A tryptophan, set among the acidic and hydrophobic residues of two helices, marked this site on N5-carboxyaminoimidazole ribonucleotide mutase from Escherichia coli. The binder was a nanobody, numbered here, like the target, sequentially along its chain. All structures and effects on binding were a model's predictions, presumably sensible but never measured.

Target sequence: SSRNNPARVAIVMGSKSDWATMQFAAEIFEILNVPHHVEVVSAHRTPDKLFSFAESAEENGYQVIIAGAGGAAHLPGMIAAKTLVPVLGVPVQSAALSGVDSLYSIVQMPRGIPVGTLAIGKAGAANAALLAAQILATHDKELHQRLNDWRKAQTDEVLENPDPRGAA

Starting nanobody: EVQLVESGGGLVQPGGSLTLSCAASGFTVKGYYIAWYRQAPGKKRELVAGVILEGLTAYMDSVKGRFTISRDNAKNSVYLQMNSLRAEDTAVYYCAALSLRSFGEEFQYWGQGTLVTVSS

Computed backbone of the complex, before any changes:
């Protein structure tokens, strides 16, 4: 983002390797023209940075935080514990358990501190961004229109190409 | 059978203009996210511009106001109008396509690229 277009959402992840997944959330925000911030915040290696990030999220203007992590995926829950800004969690696929460990680490939050949890991997990252945009659109008519246009384009593509044997 | 063919690259002076074309065959560009990427020697490939439809476009910051992406469904093609070209725009430009039903995944199709050189 720039100083003339401050970020409305943040995309955070536990390591640089998670960008291979989390970039698909950014891609959604690029085409929907939603200003966004992207940052690596390691829950286990930089816990003070994590708490600082979460505690300043409202002041920074973030209305939704998308947090991706793999394996012992504690980042989304730890952020959610330190801010009222809604957190959407993306379980990143892991080598050992294909992201099932990531999913359980995020979705099984205790009562009182929720994390809205999306599918494992790239689909989850993209859908987290779409859901974040939908949340913002409840009070942003122009974004609402862009989401409608996007959804109509997707629907039309499927209706116009229904034969599964045809070229995409 | 699916192909993306870029054209329009070449040598141009700083401040000049070029129009890149991406012609698709084997699928219709309507219903796809079409994007232009570029890669300069020794650099990572980077998104330049993308389009779903008028009003749903993306541009990297350094090209905003200088480049315009557009789509012509009748010709099954996407264009990148590049104005006020700078030496830093020198790169191989690639066209890529991703079905809207699969949006949020890796691009399904890539062209072979067209070279743009901005030099006096």
């Amino acid at each position: 983002s720039s100083r003339n277009n401050p970020a409305r959402v943040a995309i955070v992840m536990g390591s640089k390797s998670d960008w291979a997944t989390m970039q698909f959330a950014a891609e959604i925000f690029e085409i929907l023209n939603v200003p966004h911030h992207v940052e690596v915040v390691s829950a286990h290696r930089t816990p003070d940075k994590l708490f600082s990030f979460a505690e300043s999220a409202e002041e920074n203007g973030y209305q939704v935080i998308i947090a991706g992590a793999g394996g012992a995926a504690h980042l989304p829950g730890m952020i959610a514990a330190k801010t009222l800004v809604p957190v959407l969690g993306v379980p990143v696929q892991s080598a050992a358990l294909s992201g099932v460990d990531s999913l359980y680490s995020i979705v099984q939050m205790p009562r009182g501190i929720p994390v809205g949890t999306l599918a494992i991997g790239k689909a989850g990252a993209a859908n987290a961004a779409l859901l974040a945009a939908q949340i913002l659109a409840t009070h942003d008519k122009e974004l609402h229109q862009r989401l409608n246009d996007w959804r109509k384009a997707q629907t039309d593509e499927v209706l116009e190409n229904p034969d599964p044997r045809g070229a995409a | 059978e699916v192909q993306l063919v870029e054209s329009g690259g070449g040598l141009v002076q700083p401040g000049g203009s070029l129009t890149l074309s991406c012609a698709a065959s084997g699928f219709t560009v309507k219903g796809y996210y079409i994007a232009w990427y570029r890669q300069a020697p020794g650099k990572k490939r980077e998104l330049v511009a993308g389009v779903i439809l008028e009003g749903l476009t993306a541009y990297m910051d350094s090209v905003k106001g200088r480049f315009t992406i557009s789509r012509d469904n009748a010709k099954n093609s996407v264009y990148l109008q590049m104005n006020s070209l700078r030496a830093e725009d020198t790169a191989v430009y690639y066209c890529a396509a991703l079905s809207l039903r699969s949006f949020g995944e890796e691009f399904q199709y890539w062209g072979q690229g067209t070279l743009v050189t901005v030099s006096s």

At the start, nanobody L56 and F103 rested against that tryptophan, target W150, and against target I31. Nanobody K30, R101 and E106 formed salt bridges with target E160, E157 and K122, respectively. Each design was made from the best so far, called the parent.

Y to I at position 32, in CDR1, scored far below the starting nanobody. The tyrosine had hydrogen-bonded to the backbone of target A168, which an isoleucine side chain cannot do. The mutant could not be placed reliably on the target, so that explanation remained tentative.

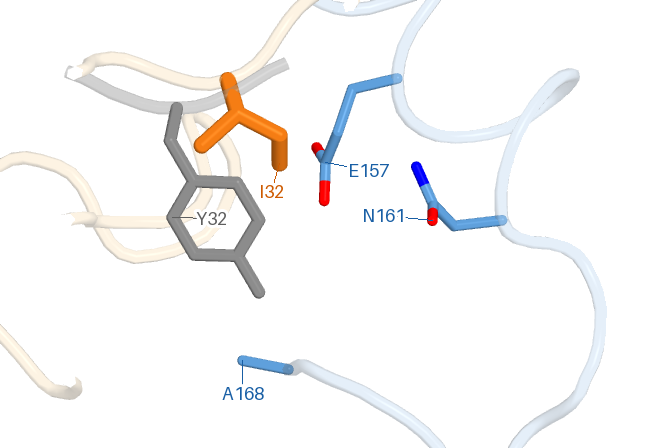
Y to I at position 32, with the old side chain gray, the new one orange and target E157, N161 and A168 blue. Dashes in these pictures mark polar contacts in a single prediction; the description keeps to bonds found in a majority of the models.

R to K at position 101, in CDR3, was predicted to be very harmful. Arginine had lain against target E157 and V158, with a salt bridge to E157 and a hydrogen bond to the backbone of target N161. Lysine gave no trustworthy pose, suggesting that positive charge alone could not replace it.

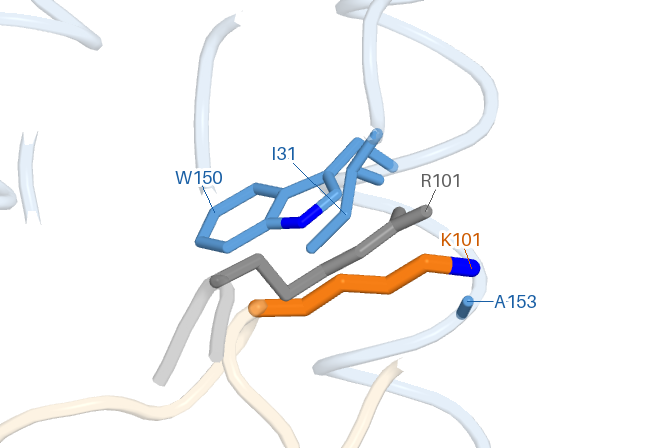
R to K at position 101, with the old binder laid onto the new pose, and target I31, W150 and A153.

With A to T at position 58, in CDR2, the design came out far behind in the prediction. Alanine had touched target E30 and I31, whereas threonine met target I31 and N33. Nanobody I52 shifted from target I31 to W150, and a backbone hydrogen bond to target Q154 disappeared. Branching so near the backbone may have disturbed the fit.

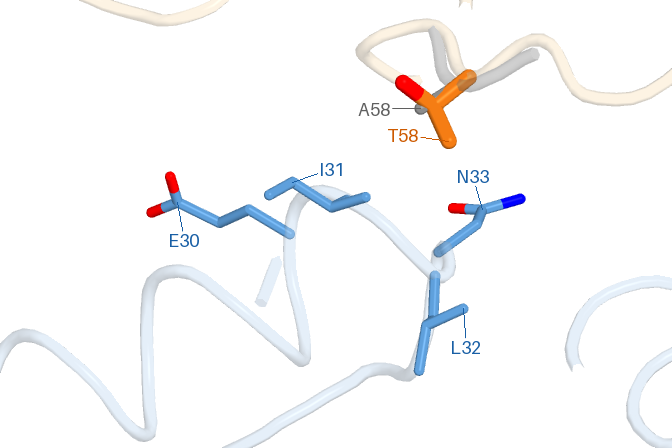
A to T at position 58, with the old binder overlaid on the new pose, and target E30, I31, L32 and N33.

L to K at position 98, in CDR3, scored far above the parent. Leucine had only grazed target E27, while lysine formed a salt bridge with it. Giving this carboxylate a positive partner probably outweighed the lost hydrogen bonds to target Q154 and N161. This design became the parent.

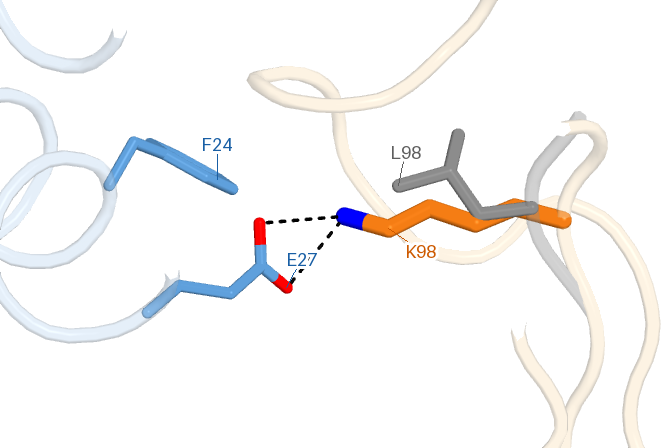
L to K at position 98, with target F24 and E27.

A design combining V to I at position 29 in CDR1, L to T at position 53 in CDR2 and K to N at position 98 scored below the parent. Position 29 had no lasting target contact either way, and threonine only brushed target D149, much as leucine had. Asparagine gave up the bridge to target E27, and nanobody K30 lost its own to target E160. Those losses plausibly mattered, though the mutations were not separated here.

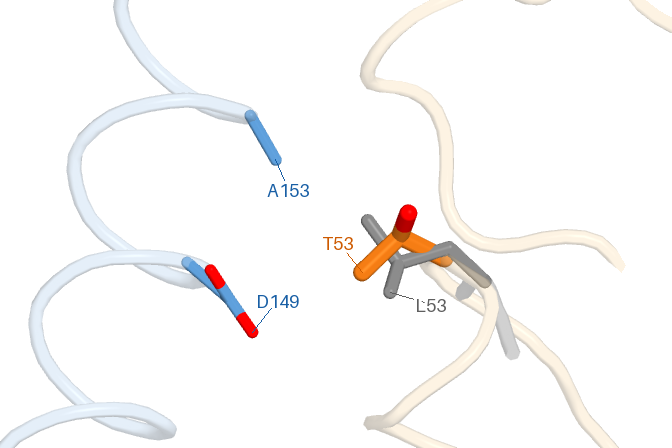
L to T at position 53, with target D149 and A153.

The prediction put E to W at position 105, in CDR3, far behind. Glutamate had been just within reach of target F24. An aromatic ring might seem a natural partner for phenylalanine, but no dependable pose emerged, and the faint original contact did not explain so large a drop.

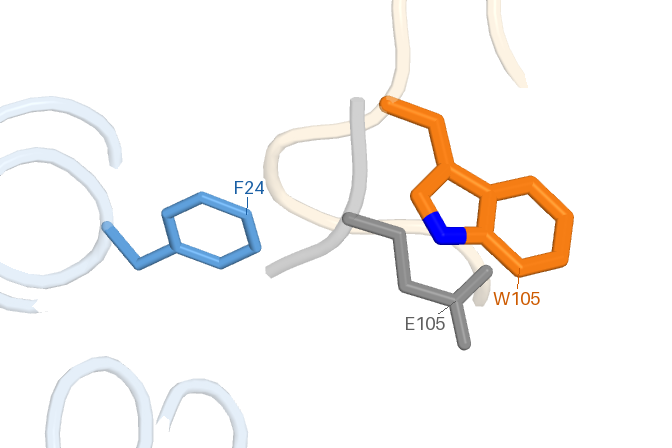
E to W at position 105, with target F24.

G to R at position 55, in CDR2, was predicted to be harmful. Glycine had skimmed target R146, and arginine made a salt bridge with target D149. However, nanobody F103 came away from target I31, so the new charge pair may have cost hydrophobic packing in this parent.

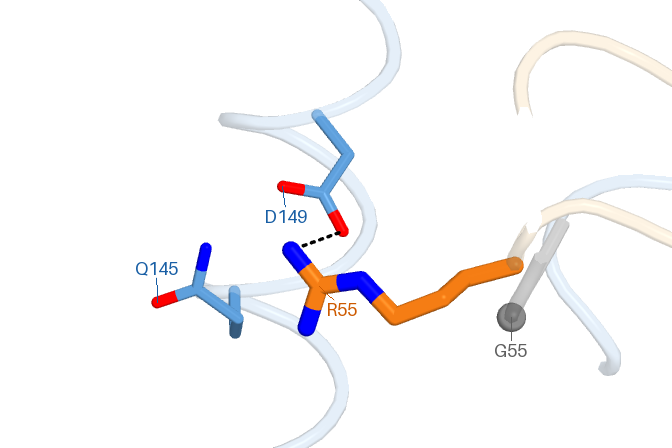
G to R at position 55, with target Q145 and D149.

On its own, K to N at position 98 scored far below the parent. The short, neutral asparagine made no sustained contact, and target E27 lost both its salt bridge and its packing with nanobody F103. This supported the inference that E27 favored a positive partner.

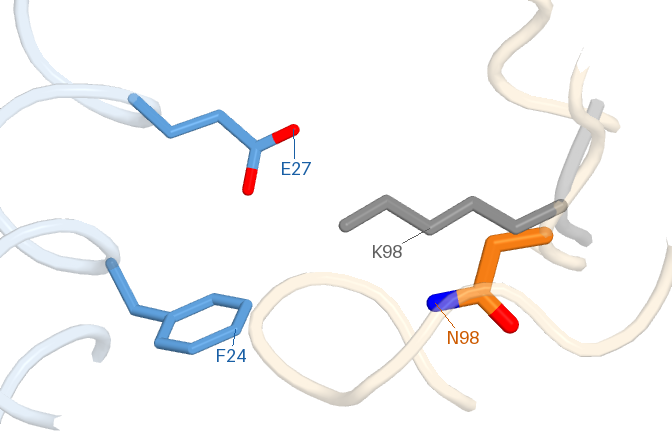
K to N at position 98, with target F24 and E27.

A to Y at position 58 was predicted to be harmless, scoring about level with the parent, and was not kept. Tyrosine lay against target E30 and I31 as alanine had. There was apparently room for a large side chain, but no reward for bulk alone.

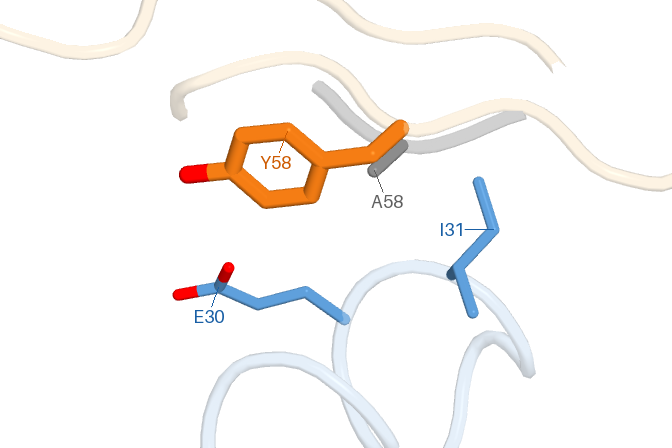
A to Y at position 58, with target E30 and I31.

E to M at position 105 came out behind in the prediction. Methionine, like glutamate, scarcely reached target F24, so its hydrophobicity bought no extra packing there. Elsewhere, contacts with target A167 appeared, but the bridge from nanobody K30 to target E160 and some packing on target R146 and E27 were lost, perhaps a poor exchange.

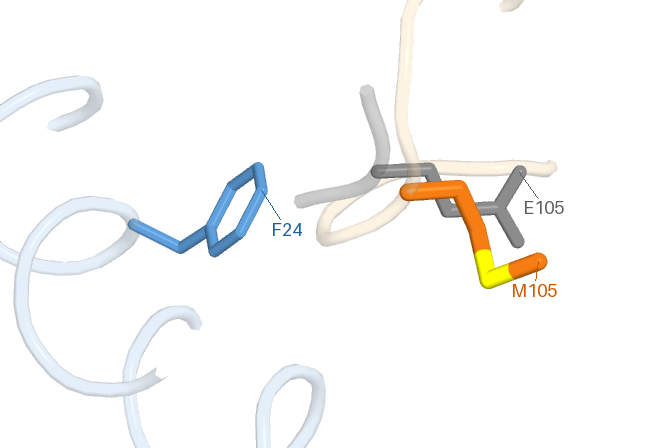
E to M at position 105, with target F24.

The design carrying A to G at position 58 scored below the parent. Without the methyl group, contact with target E30 and I31 became marginal, and nanobody F103 also left target I31. New hydrogen bonds to the target backbone apparently did not make up for the thinner packing.

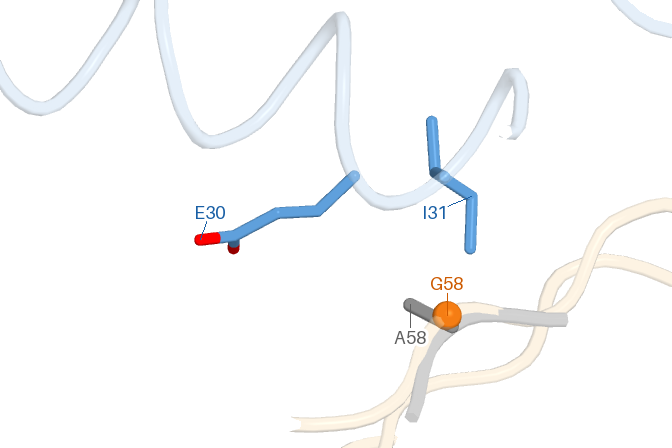
A to G at position 58, with target E30 and I31.

Together, L to T at position 53, G to R at position 55 and K to G at position 98 came out slightly ahead in the prediction. Positions 53 and 55, formerly at the margin of contact, converged on target D149, threonine with a hydrogen bond and arginine with a salt bridge. The arginine also lay against target R146. Glycine gave up the bridge to target E27, and the bridge to target E160 went too, while nanobody V2 and F27 reached target A167. The paired hold on D149 may have offset these losses, but no mutation could be credited alone. All three passed into the new parent.

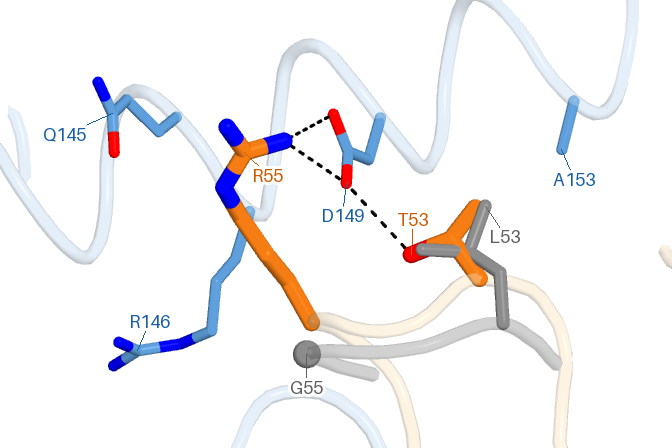
G to R at position 55 and L to T at position 53, with target Q145, R146, D149 and A153.

T to A at position 57 in CDR2, with R to H at position 101 and Y to G at position 109 in CDR3, scored slightly below that parent. Position 57 was peripheral before and after. Histidine lost the salt bridge to target E157, and glycine lost the tyrosine's packing on target A167 and hydrogen bond to the target A168 backbone. A looser hold on this end of the target was a possible cause, with the blame unassigned.

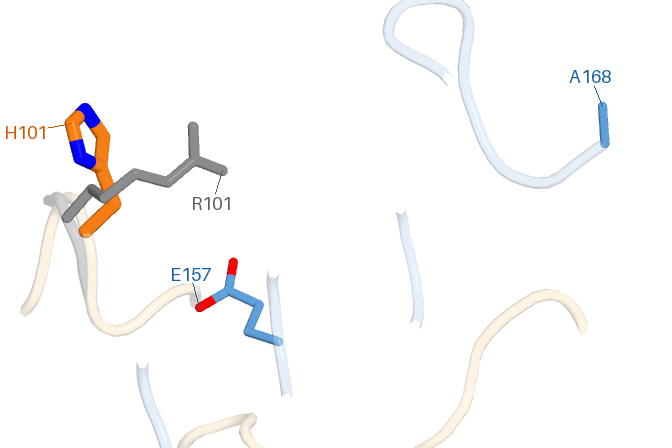
R to H at position 101, with target E157 and A168.

R to Y at position 101 scored about the same as the parent, which was retained. Tyrosine traded arginine's bridge to target E157 and hydrogen bond to target A168 for packing along target E157 and V158. Nanobody S99 and the L100 backbone gained hydrogen bonds to that glutamate, which may have compensated for the missing charge.

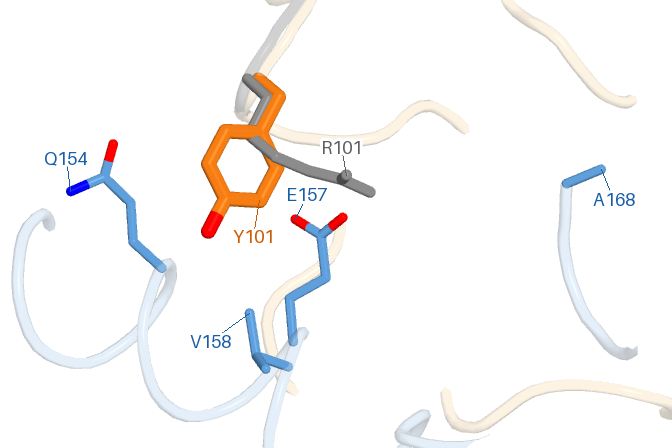
R to Y at position 101, with target Q154, E157, V158 and A168.

A to R at position 58 was predicted to be slightly helpful. In this parent, alanine made only glancing contact with target I31. Arginine stretched across target E30 and I31 and formed a salt bridge with target E27, plausibly restoring the pairing once supplied by nanobody K98. The mutation was kept.

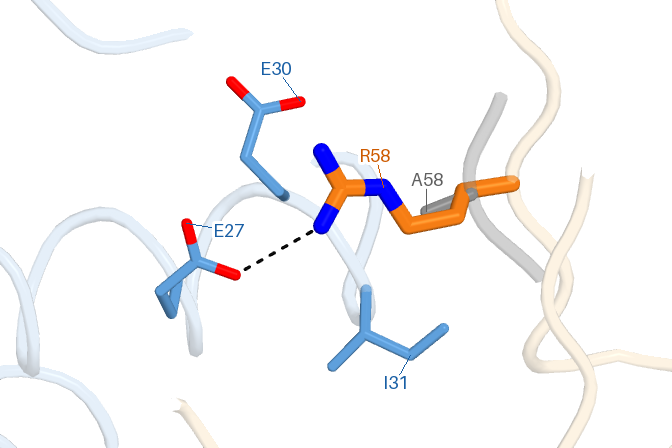
A to R at position 58, with target E27, E30 and I31.

That design, carrying T53, R55, R58 and G98, was the best overall. It scored far above the start, with a confidently predicted interface.

Final nanobody: EVQLVESGGGLVQPGGSLTLSCAASGFTVKGYYIAWYRQAPGKKRELVAGVITERLTRYMDSVKGRFTISRDNAKNSVYLQMNSLRAEDTAVYYCAAGSLRSFGEEFQYWGQGTLVTVSS

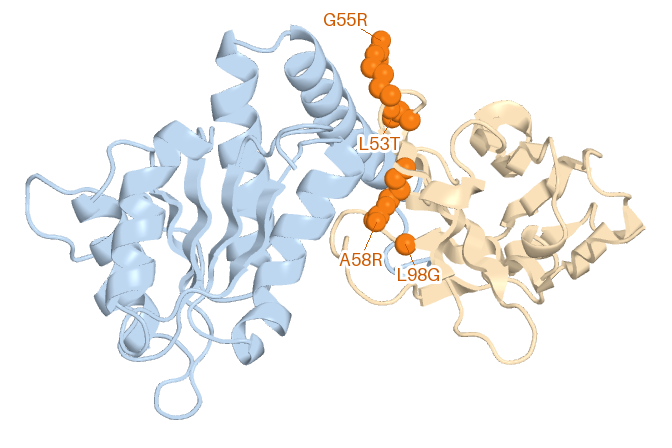
The whole final complex, with the target pale blue, the nanobody pale orange and side chains that differ from the start as orange spheres.

Overall, the predictions favored a hydrophobic center ringed by partners for the target's acidic residues. Nanobody I52, L56, L100 and F103 covered the patch around target I31 and W150, although none was tested by mutation. Target E27 was best met by a long positive side chain, lysine at binder position 98 or arginine at 58. Target D149 took a hydroxyl from binder position 53 together with arginine at 55, an arginine that was unfavorable alone. Near target E157, the models favored tyrosine at binder position 32 and accepted arginine or tyrosine at 101.

In the binder, the predictions disfavored isoleucine at 32, threonine or glycine at 58, asparagine in place of lysine at 98, lysine at 101, and tryptophan or methionine in place of glutamate at 105.